Side-chain preferences of a nanobody against a CARDB domain-containing protein

The site on this CARDB domain-containing protein, from an uncultured Lamprocystis species, mixes nonpolar and charged side chains along its strands, with polar loops nearby. A binder must cover the nonpolar surface while leaving each charge a partner or access to water. All structures and outcomes below are model-based predictions, and none has been checked experimentally.

Target sequence: MDVVRHGHWWRILPTAKSEKNLSHPNLPGFGVTAIDLTPNRPTAGGTFSAAVTVKNRGTAPGDAGTLALWVDQPGVPACGTAGDAAVAVGTLANGASRTLTFDGLPAGAAGAKLLRAFVDYTCVNTEAYDANNQRVKPYTVVP

Starting nanobody: DVQLVESGGGLVQPGGSLRLSCAASESISSFEYTAWYRQGPGEQRELVAVILNSGDTDYADSVKGRFTISRDNAKNMVYLLMSNLRPEDTAVYYCNRDDLEPWGQGTQVTVSS

In silico complex, binder last:
Amino acid sequence: MDVVRHGHWWRILPTAKSEKNLSHPNLPGFGVTAIDLTPNRPTAGGTFSAAVTVKNRGTAPGDAGTLALWVDQPGVPACGTAGDAAVAVGTLANGASRTLTFDGLPAGAAGAKLLRAFVDYTCVNTEAYDANNQRVKPYTVVP
Amino acid sequence: DVQLVESGGGLVQPGGSLRLSCAASESISSFEYTAWYRQGPGEQRELVAVILNSGDTDYADSVKGRFTISRDNAKNMVYLLMSNLRPEDTAVYYCNRDDLEPWGQGTQVTVSS
Repeated sequence: MDVVRHGHWWRILPTAKSEKNLSHPNLPGFGVTAIDLTPNRPTAGGTFSAAVTVKNRGTAPGDAGTLALWVDQPGVPACGTAGDAAVAVGTLANGASRTLTFDGLPAGAAGAKLLRAFVDYTCVNTEAYDANNQRVKPYTVVP
Repeated sequence: DVQLVESGGGLVQPGGSLRLSCAASESISSFEYTAWYRQGPGEQRELVAVILNSGDTDYADSVKGRFTISRDNAKNMVYLLMSNLRPEDTAVYYCNRDDLEPWGQGTQVTVSS
């Protein structure tokens, strides 16, 4: 149990998340750490690209499976729900990152959109508690 | 660094209402967006609502029709009005701009009968 005197005390919980020192020996922990769109404001009816960075924050290497992407997904998809696109991520060493690019994504109609990325979307891995497998990127499609 | 400070959380019965506040240390009119997120027990952090620079808003399906995001540019405040609260809305709520660190401490909302 690790005791920390600054603003995040949850690190003293050996099975809980939050604080800075939770340790899950020999487990991977995959998360989406960045999403960058090109262009940042796609034109309606056009296409765009998304660069999605995934990271293994766990203490063991592992196969991060498949990264799924939805161009506009306001709900939380369950494991195995098919995205608008998917790419294999493959094995990541502990602490490693990899950026995967989705090209030719359809912008659709103008308006506010919620792009969602989901690493290991079939949920085949046992992961460290602090994994953040899904991430949402709000963006605007312009007329 | 822009600091965003959440407040207004608390304990409320099902069907109740709360208004969360997010105070920004810089002008919110310069952000591409400000969004509210929540993280429930044993869950991953999820987006709840967003207000874009244009003033356009969007919501997670789970809260549409019940939650309203708004802003006051003069006061550098973003709000989340939560109505008809349900036990599944129990979470720590965070506001964030442009998906940039740092994240604040959040504000706890507990909905229990």

Numbering is sequential along each chain and follows no antibody scheme. Initially, the nanobody's Y33, L47, V50, L52 and D58 together cover target A112, L114, V136 and P138, while its E32 and D99 form salt bridges with target R41 and R135. Every mutation is in the nanobody, and each mutant is compared with the parent sequence, the best design up to that point.

For L52→I/D58→F/D99→E, predicted binding goes down, and the parent stays. In CDR2, I52 moves from target A112 to P138, while F58 covers target A112 and L114. In CDR3, E99 pairs with target R116 instead of R135. The nanobody docks differently, so the loss cannot be assigned to one side chain.

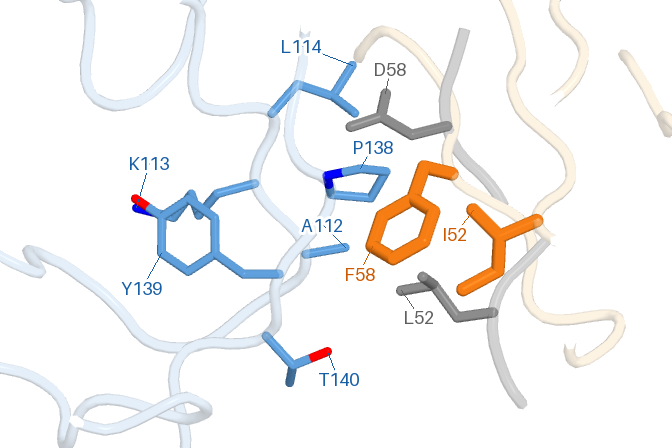
D58→F and L52→I near target A112, L114 and P138, with old side chains gray, new ones orange and target residues blue. The close-ups each come from a single predicted structure, whose polar contacts are dashed; the text counts only contacts that most of the models share.

L52→F/D99→N amounts to a large predicted setback and is dropped. No reliable docking emerges. Neutral asparagine cannot keep the salt bridge to target R135, a plausible cause, although the larger ring beside target A112 may also matter.

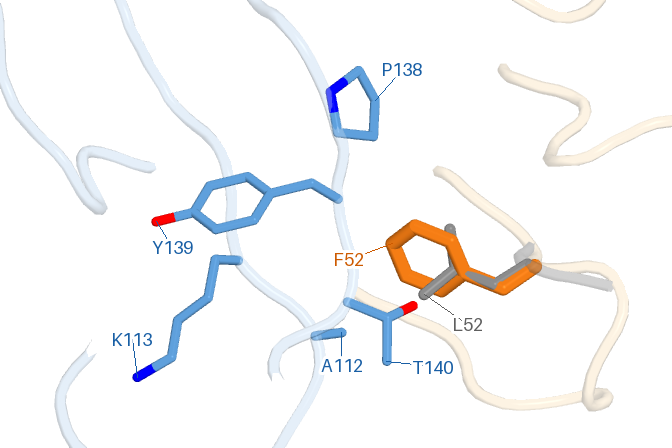
L52→F laid onto the parent's pose, near target A112, P138 and Y139.

Set against the parent, V50→A/Y59→N/D99→E is predicted to be far inferior and is discarded. Its placement on the target is uncertain. Shortening V50 in CDR2 presumably removes cover from target P138, whereas Y59 only grazes target P74 and L114 to begin with.

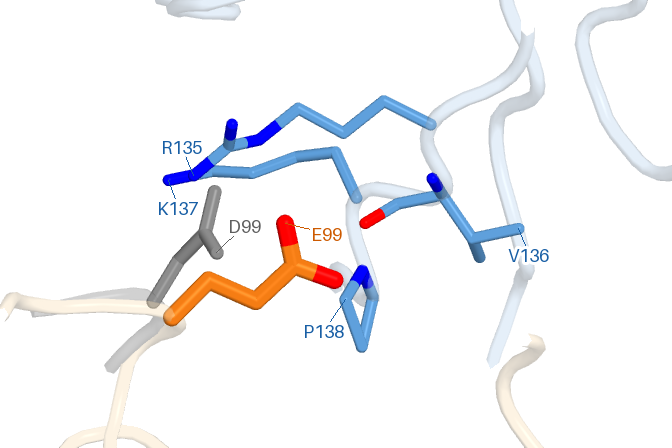
D99→E laid onto the parent's pose, near target R135 and K137.

With Y33→T/L52→Y/Y59→F, the parent is expected to remain much the better binder. The model finds no convincing arrangement. Threonine removes the CDR1 ring lying on target P138, and tyrosine brings a hydroxyl toward nonpolar target A112; either could be costly.

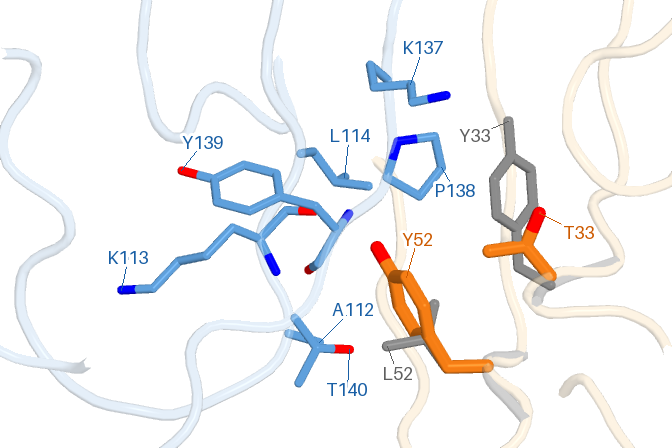
L52→Y and Y33→T laid onto the parent's pose, near target A112, P138 and Y139.

N53→D/D58→L is predicted to strengthen binding and becomes the parent sequence. Leucine replaces a carboxylate that sits near the like charge of target D72, and extends the packing from target L114 to A112 and K113. Position 53 in CDR2, previously without a stable partner, forms a salt bridge with target R41, which the nanobody's E32 releases as the pose shifts. Relieved repulsion, wider packing and the new pairing may all contribute.

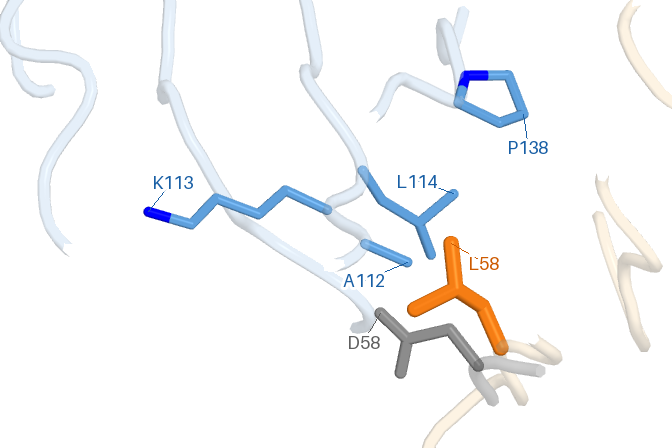
D58→L beside target A112, K113 and L114.

For D53→S/L58→N, modelled binding falls sharply, and the pair is rejected. No dependable pose is found. Serine gives up the charge facing target R41, and asparagine puts a polar amide where leucine covers target A112 and L114.

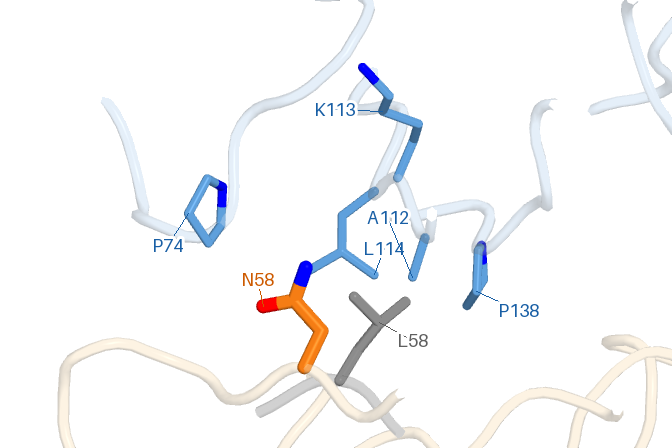
L58→N beside target A112, K113 and L114.

L52→I/Y59→R is a predicted setback, leaving the parent in place. L52 spans target A112 and P138 in this parent, but I52 reaches only A112. R59 finds no lasting partner in place of tyrosine's slight contact with target P74. The pose shifts, and framework Q44 leaves target A131. Isoleucine's branching near the backbone may suit this surface less well.

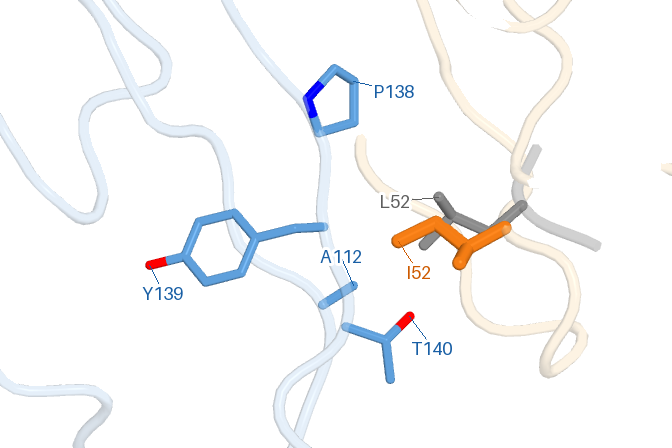
L52→I near target A112 and P138.

The D53→E/L58→T mutant is about indistinguishable from the parent in predicted binding and is not adopted. In a shifted pose, E53 lacks the salt bridge to target R41, while T58 keeps target A112 and L114 but loses K113. Neither lost contact therefore seems essential, and threonine's methyl group may supply enough nonpolar cover.

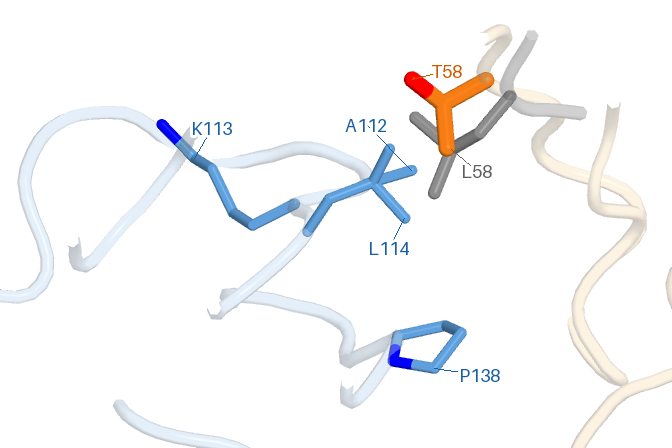
L58→T beside target A112, K113 and L114.

If Y33→R/D56→Y is made, the parent is expected to bind far better, so it stays. The mutant has no well-defined docking. Arginine replaces the ring on target P138 and brings positive charge near target K137, a likely mismatch. D56 in CDR2 merely brushes target A112, and the effect of enlarging it is unresolved.

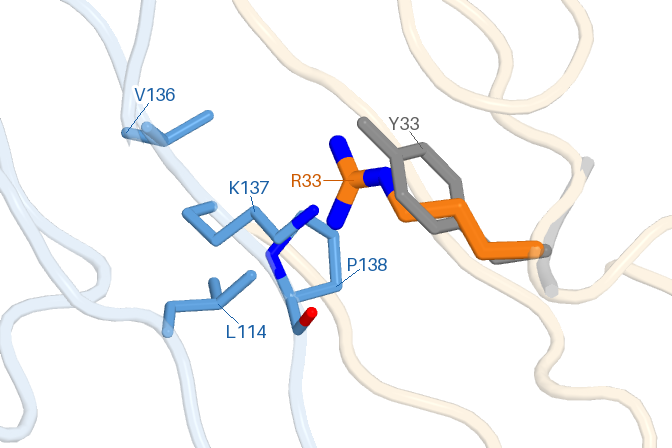
Y33→R laid onto the parent's pose, near target K137 and P138.

L52→I/D99→G is computed to weaken binding and is set aside. Glycine loses both the salt bridge and the backbone hydrogen bond to target R135, and I52 trades target A112 for Y139 while keeping P138. As the pose shifts, framework Q44 and L47 lose target A131 and V136, respectively, suggesting that the disturbance spreads beyond the mutated loops.

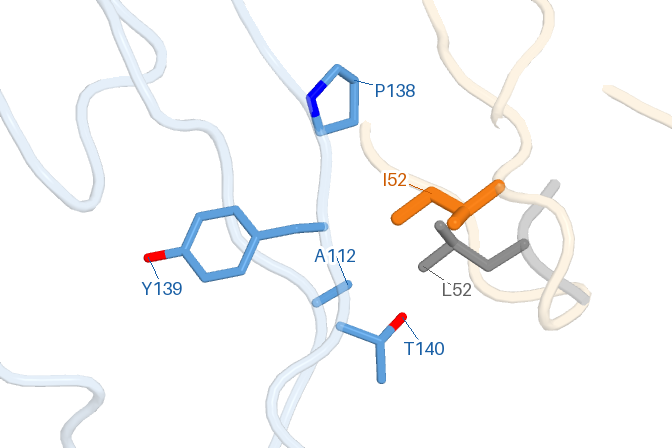
L52→I near target A112, P138 and Y139.

For Y33→F/L52→F/D99→E, predicted binding goes up, and this mutant becomes the parent. F33 stays on target P138, and F52 adds target Y139 to A112 and P138, as suits a broad nonpolar ring. E99 packs against target R135 in place of aspartate's salt bridge and hydrogen bond. Neighboring D98 now makes a backbone hydrogen bond to target R135 and a salt bridge with K137, although Q44 loses its packing on target A131. Both F52 and E99 also occur in weaker mutants above, so their value appears to depend on context.

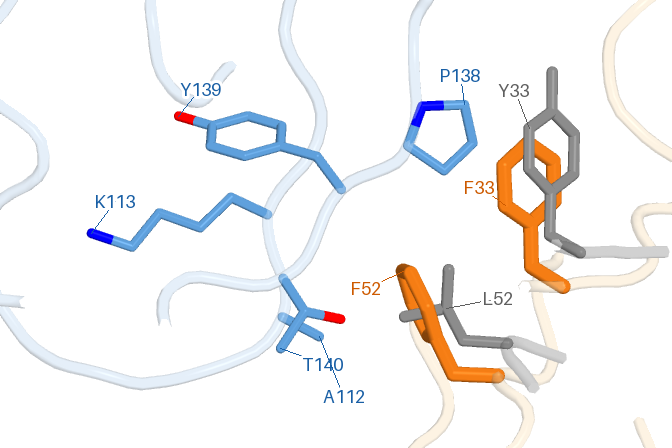
L52→F and Y33→F near target A112, P138 and Y139.

E32→M/E99→Y registers as a major predicted setback and is not kept. Position 32 swaps a marginal contact with target R41 for one with K137. Y99 spreads across target R135, V136 and K137 and adds hydrogen bonds, but the pose shifts. Framework Q44 loses hydrogen bonds to target A131 and N133, and D61 its backbone bond to target P74. These distant losses may outweigh the local gains.

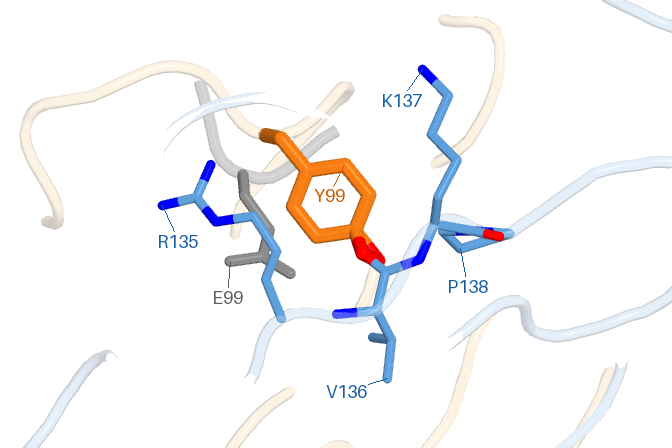
E99→Y along target R135, V136 and K137.

Compared with the parent, L58→D/E99→G is far inferior in modelled binding and is dropped. No trustworthy pose results. Aspartate presumably restores the repulsion with target D72, while glycine leaves no side chain to lie against target R135.

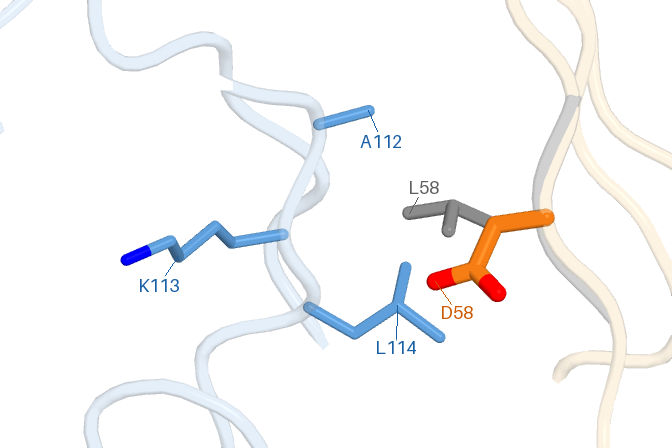
L58→D beside target A112, K113 and L114.

With F52→L/L58→R, the parent is expected to stay ahead and is retained. R58 gains a salt bridge with target D72 and a hydrogen bond to the target A112 backbone, and E99 regains polar bonds to target R135. However, L52 no longer reaches target Y139, Q44 leaves target N132, and D98 loses its bonds to target R135 and K137. The new charge pairs apparently fail to compensate.

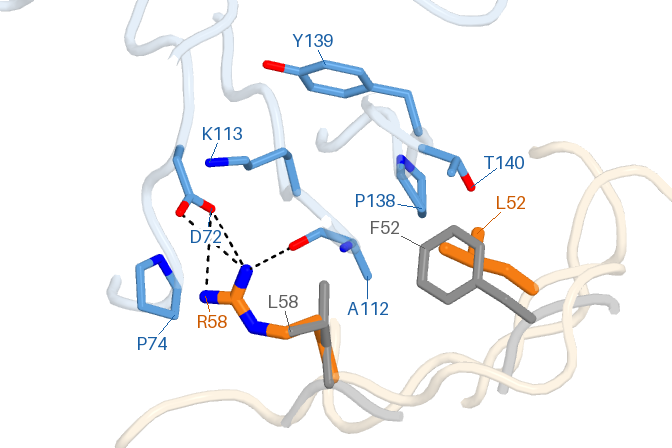
L58→R and F52→L near target D72, A112, P138 and Y139.

S30→K/L100→E is predicted to strengthen binding and is carried forward as the parent. Neither position 30 in CDR1 nor position 100 in CDR3 touches the target consistently, before or after mutation. The contacts do not explain this gain.

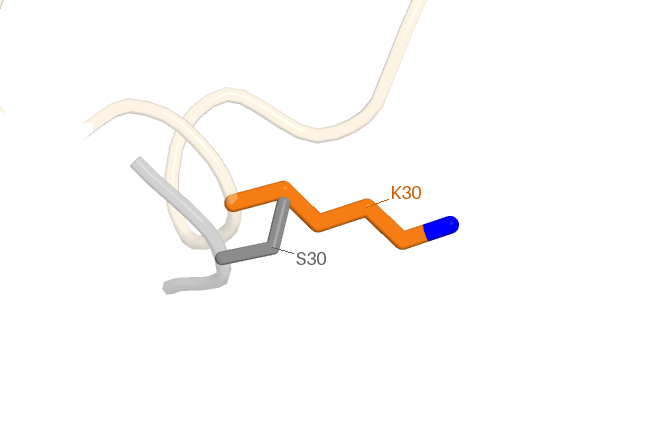
S30→K, with no target residue close enough to be drawn.

For F52→L/E99→D, computed binding drops steeply, and the parent stands. D99 recovers its salt bridge and backbone hydrogen bond with target R135, but the pose shifts, L52 loses target Y139, and D98 loses target R135 and K137. Because F33 is still present, it seems insufficient by itself to hold the parent's arrangement.

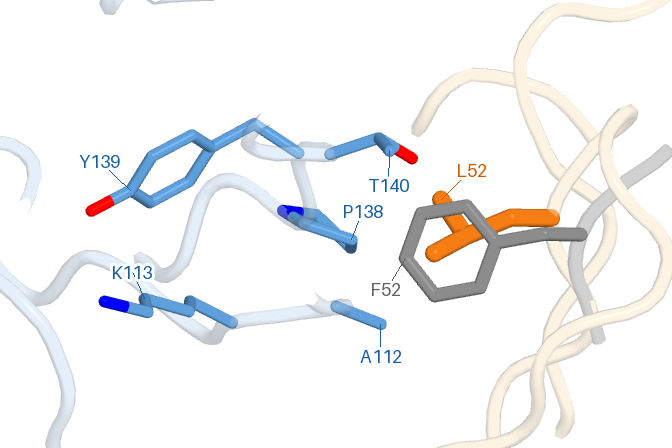
F52→L near target A112, P138 and Y139.

F33→L/D98→F comes out as a large predicted setback and is discarded. L33 scarcely reaches target P138. F98 packs on target K137 and P138 but loses the salt bridge to K137 and the backbone bond to R135. In the shifted pose, new contacts from the nanobody's Q44, L58 and E99 apparently cannot replace the ring at 33 and the acid at 98.

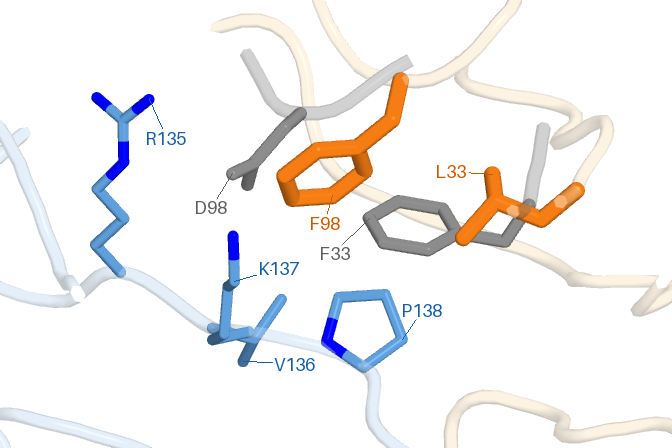
D98→F and F33→L near target R135, K137 and P138.

Set beside the parent, F33→Y/E100→L is predicted to be inferior and is not adopted. Tyrosine still lies on target P138, and position 100 still has no stable partner, yet D98 loses its contacts with target R135 and K137. Either mutation might indirectly unsettle CDR3.

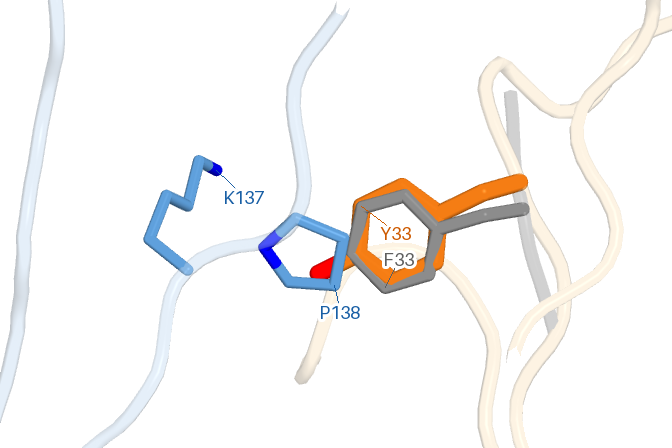
F33→Y near target K137 and P138.

The best design overall carries S30→K/Y33→F/L52→F/N53→D/D58→L/D99→E/L100→E. It is predicted to bind far better than the starting nanobody, with a confidently modelled interface.

Final sequence: DVQLVESGGGLVQPGGSLRLSCAASESISKFEFTAWYRQGPGEQRELVAVIFDSGDTLYADSVKGRFTISRDNAKNMVYLLMSNLRPEDTAVYYCNRDEEEPWGQGTQVTVSS

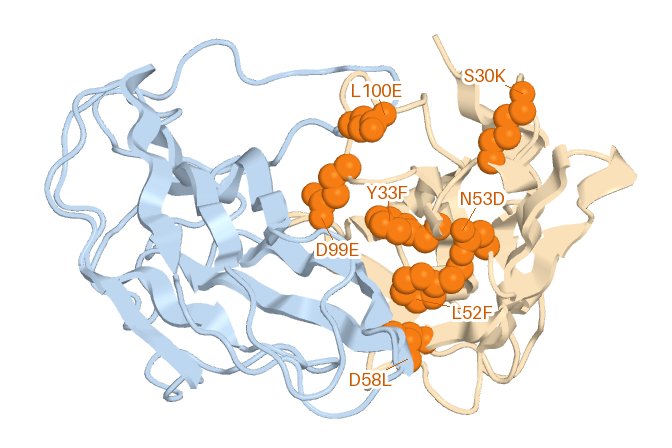
The whole final complex, with the target pale blue, the nanobody pale orange and side chains that differ from the start as orange spheres.

The predictions favor nonpolar cover over the target's strands: phenylalanine at nanobody position 33 on target P138, phenylalanine at 52 across target A112, P138 and Y139, and leucine at 58 on target A112, K113 and L114, where threonine also seems tolerated. The nanobody's V50 and L47 complete this patch. Around it they favor acids, with D98 paired to target K137, E99 lying along target R135, and E32 and D53 both bridging to target R41 in the final model. Framework Q44 and D61 hold the target loops at N133 and P74. K30 and E100 are favored as a pair, without a direct contact to explain why.

The predictions argue against removing the ring at 33, placing an acid at 58 near target D72, putting glycine at 99, or putting bulky aromatics at 98 or 99. They also disfavor new local contacts that come at the expense of D98 or the framework hydrogen bonds. Because every mutant combines mutations, these preferences for individual positions remain inferences.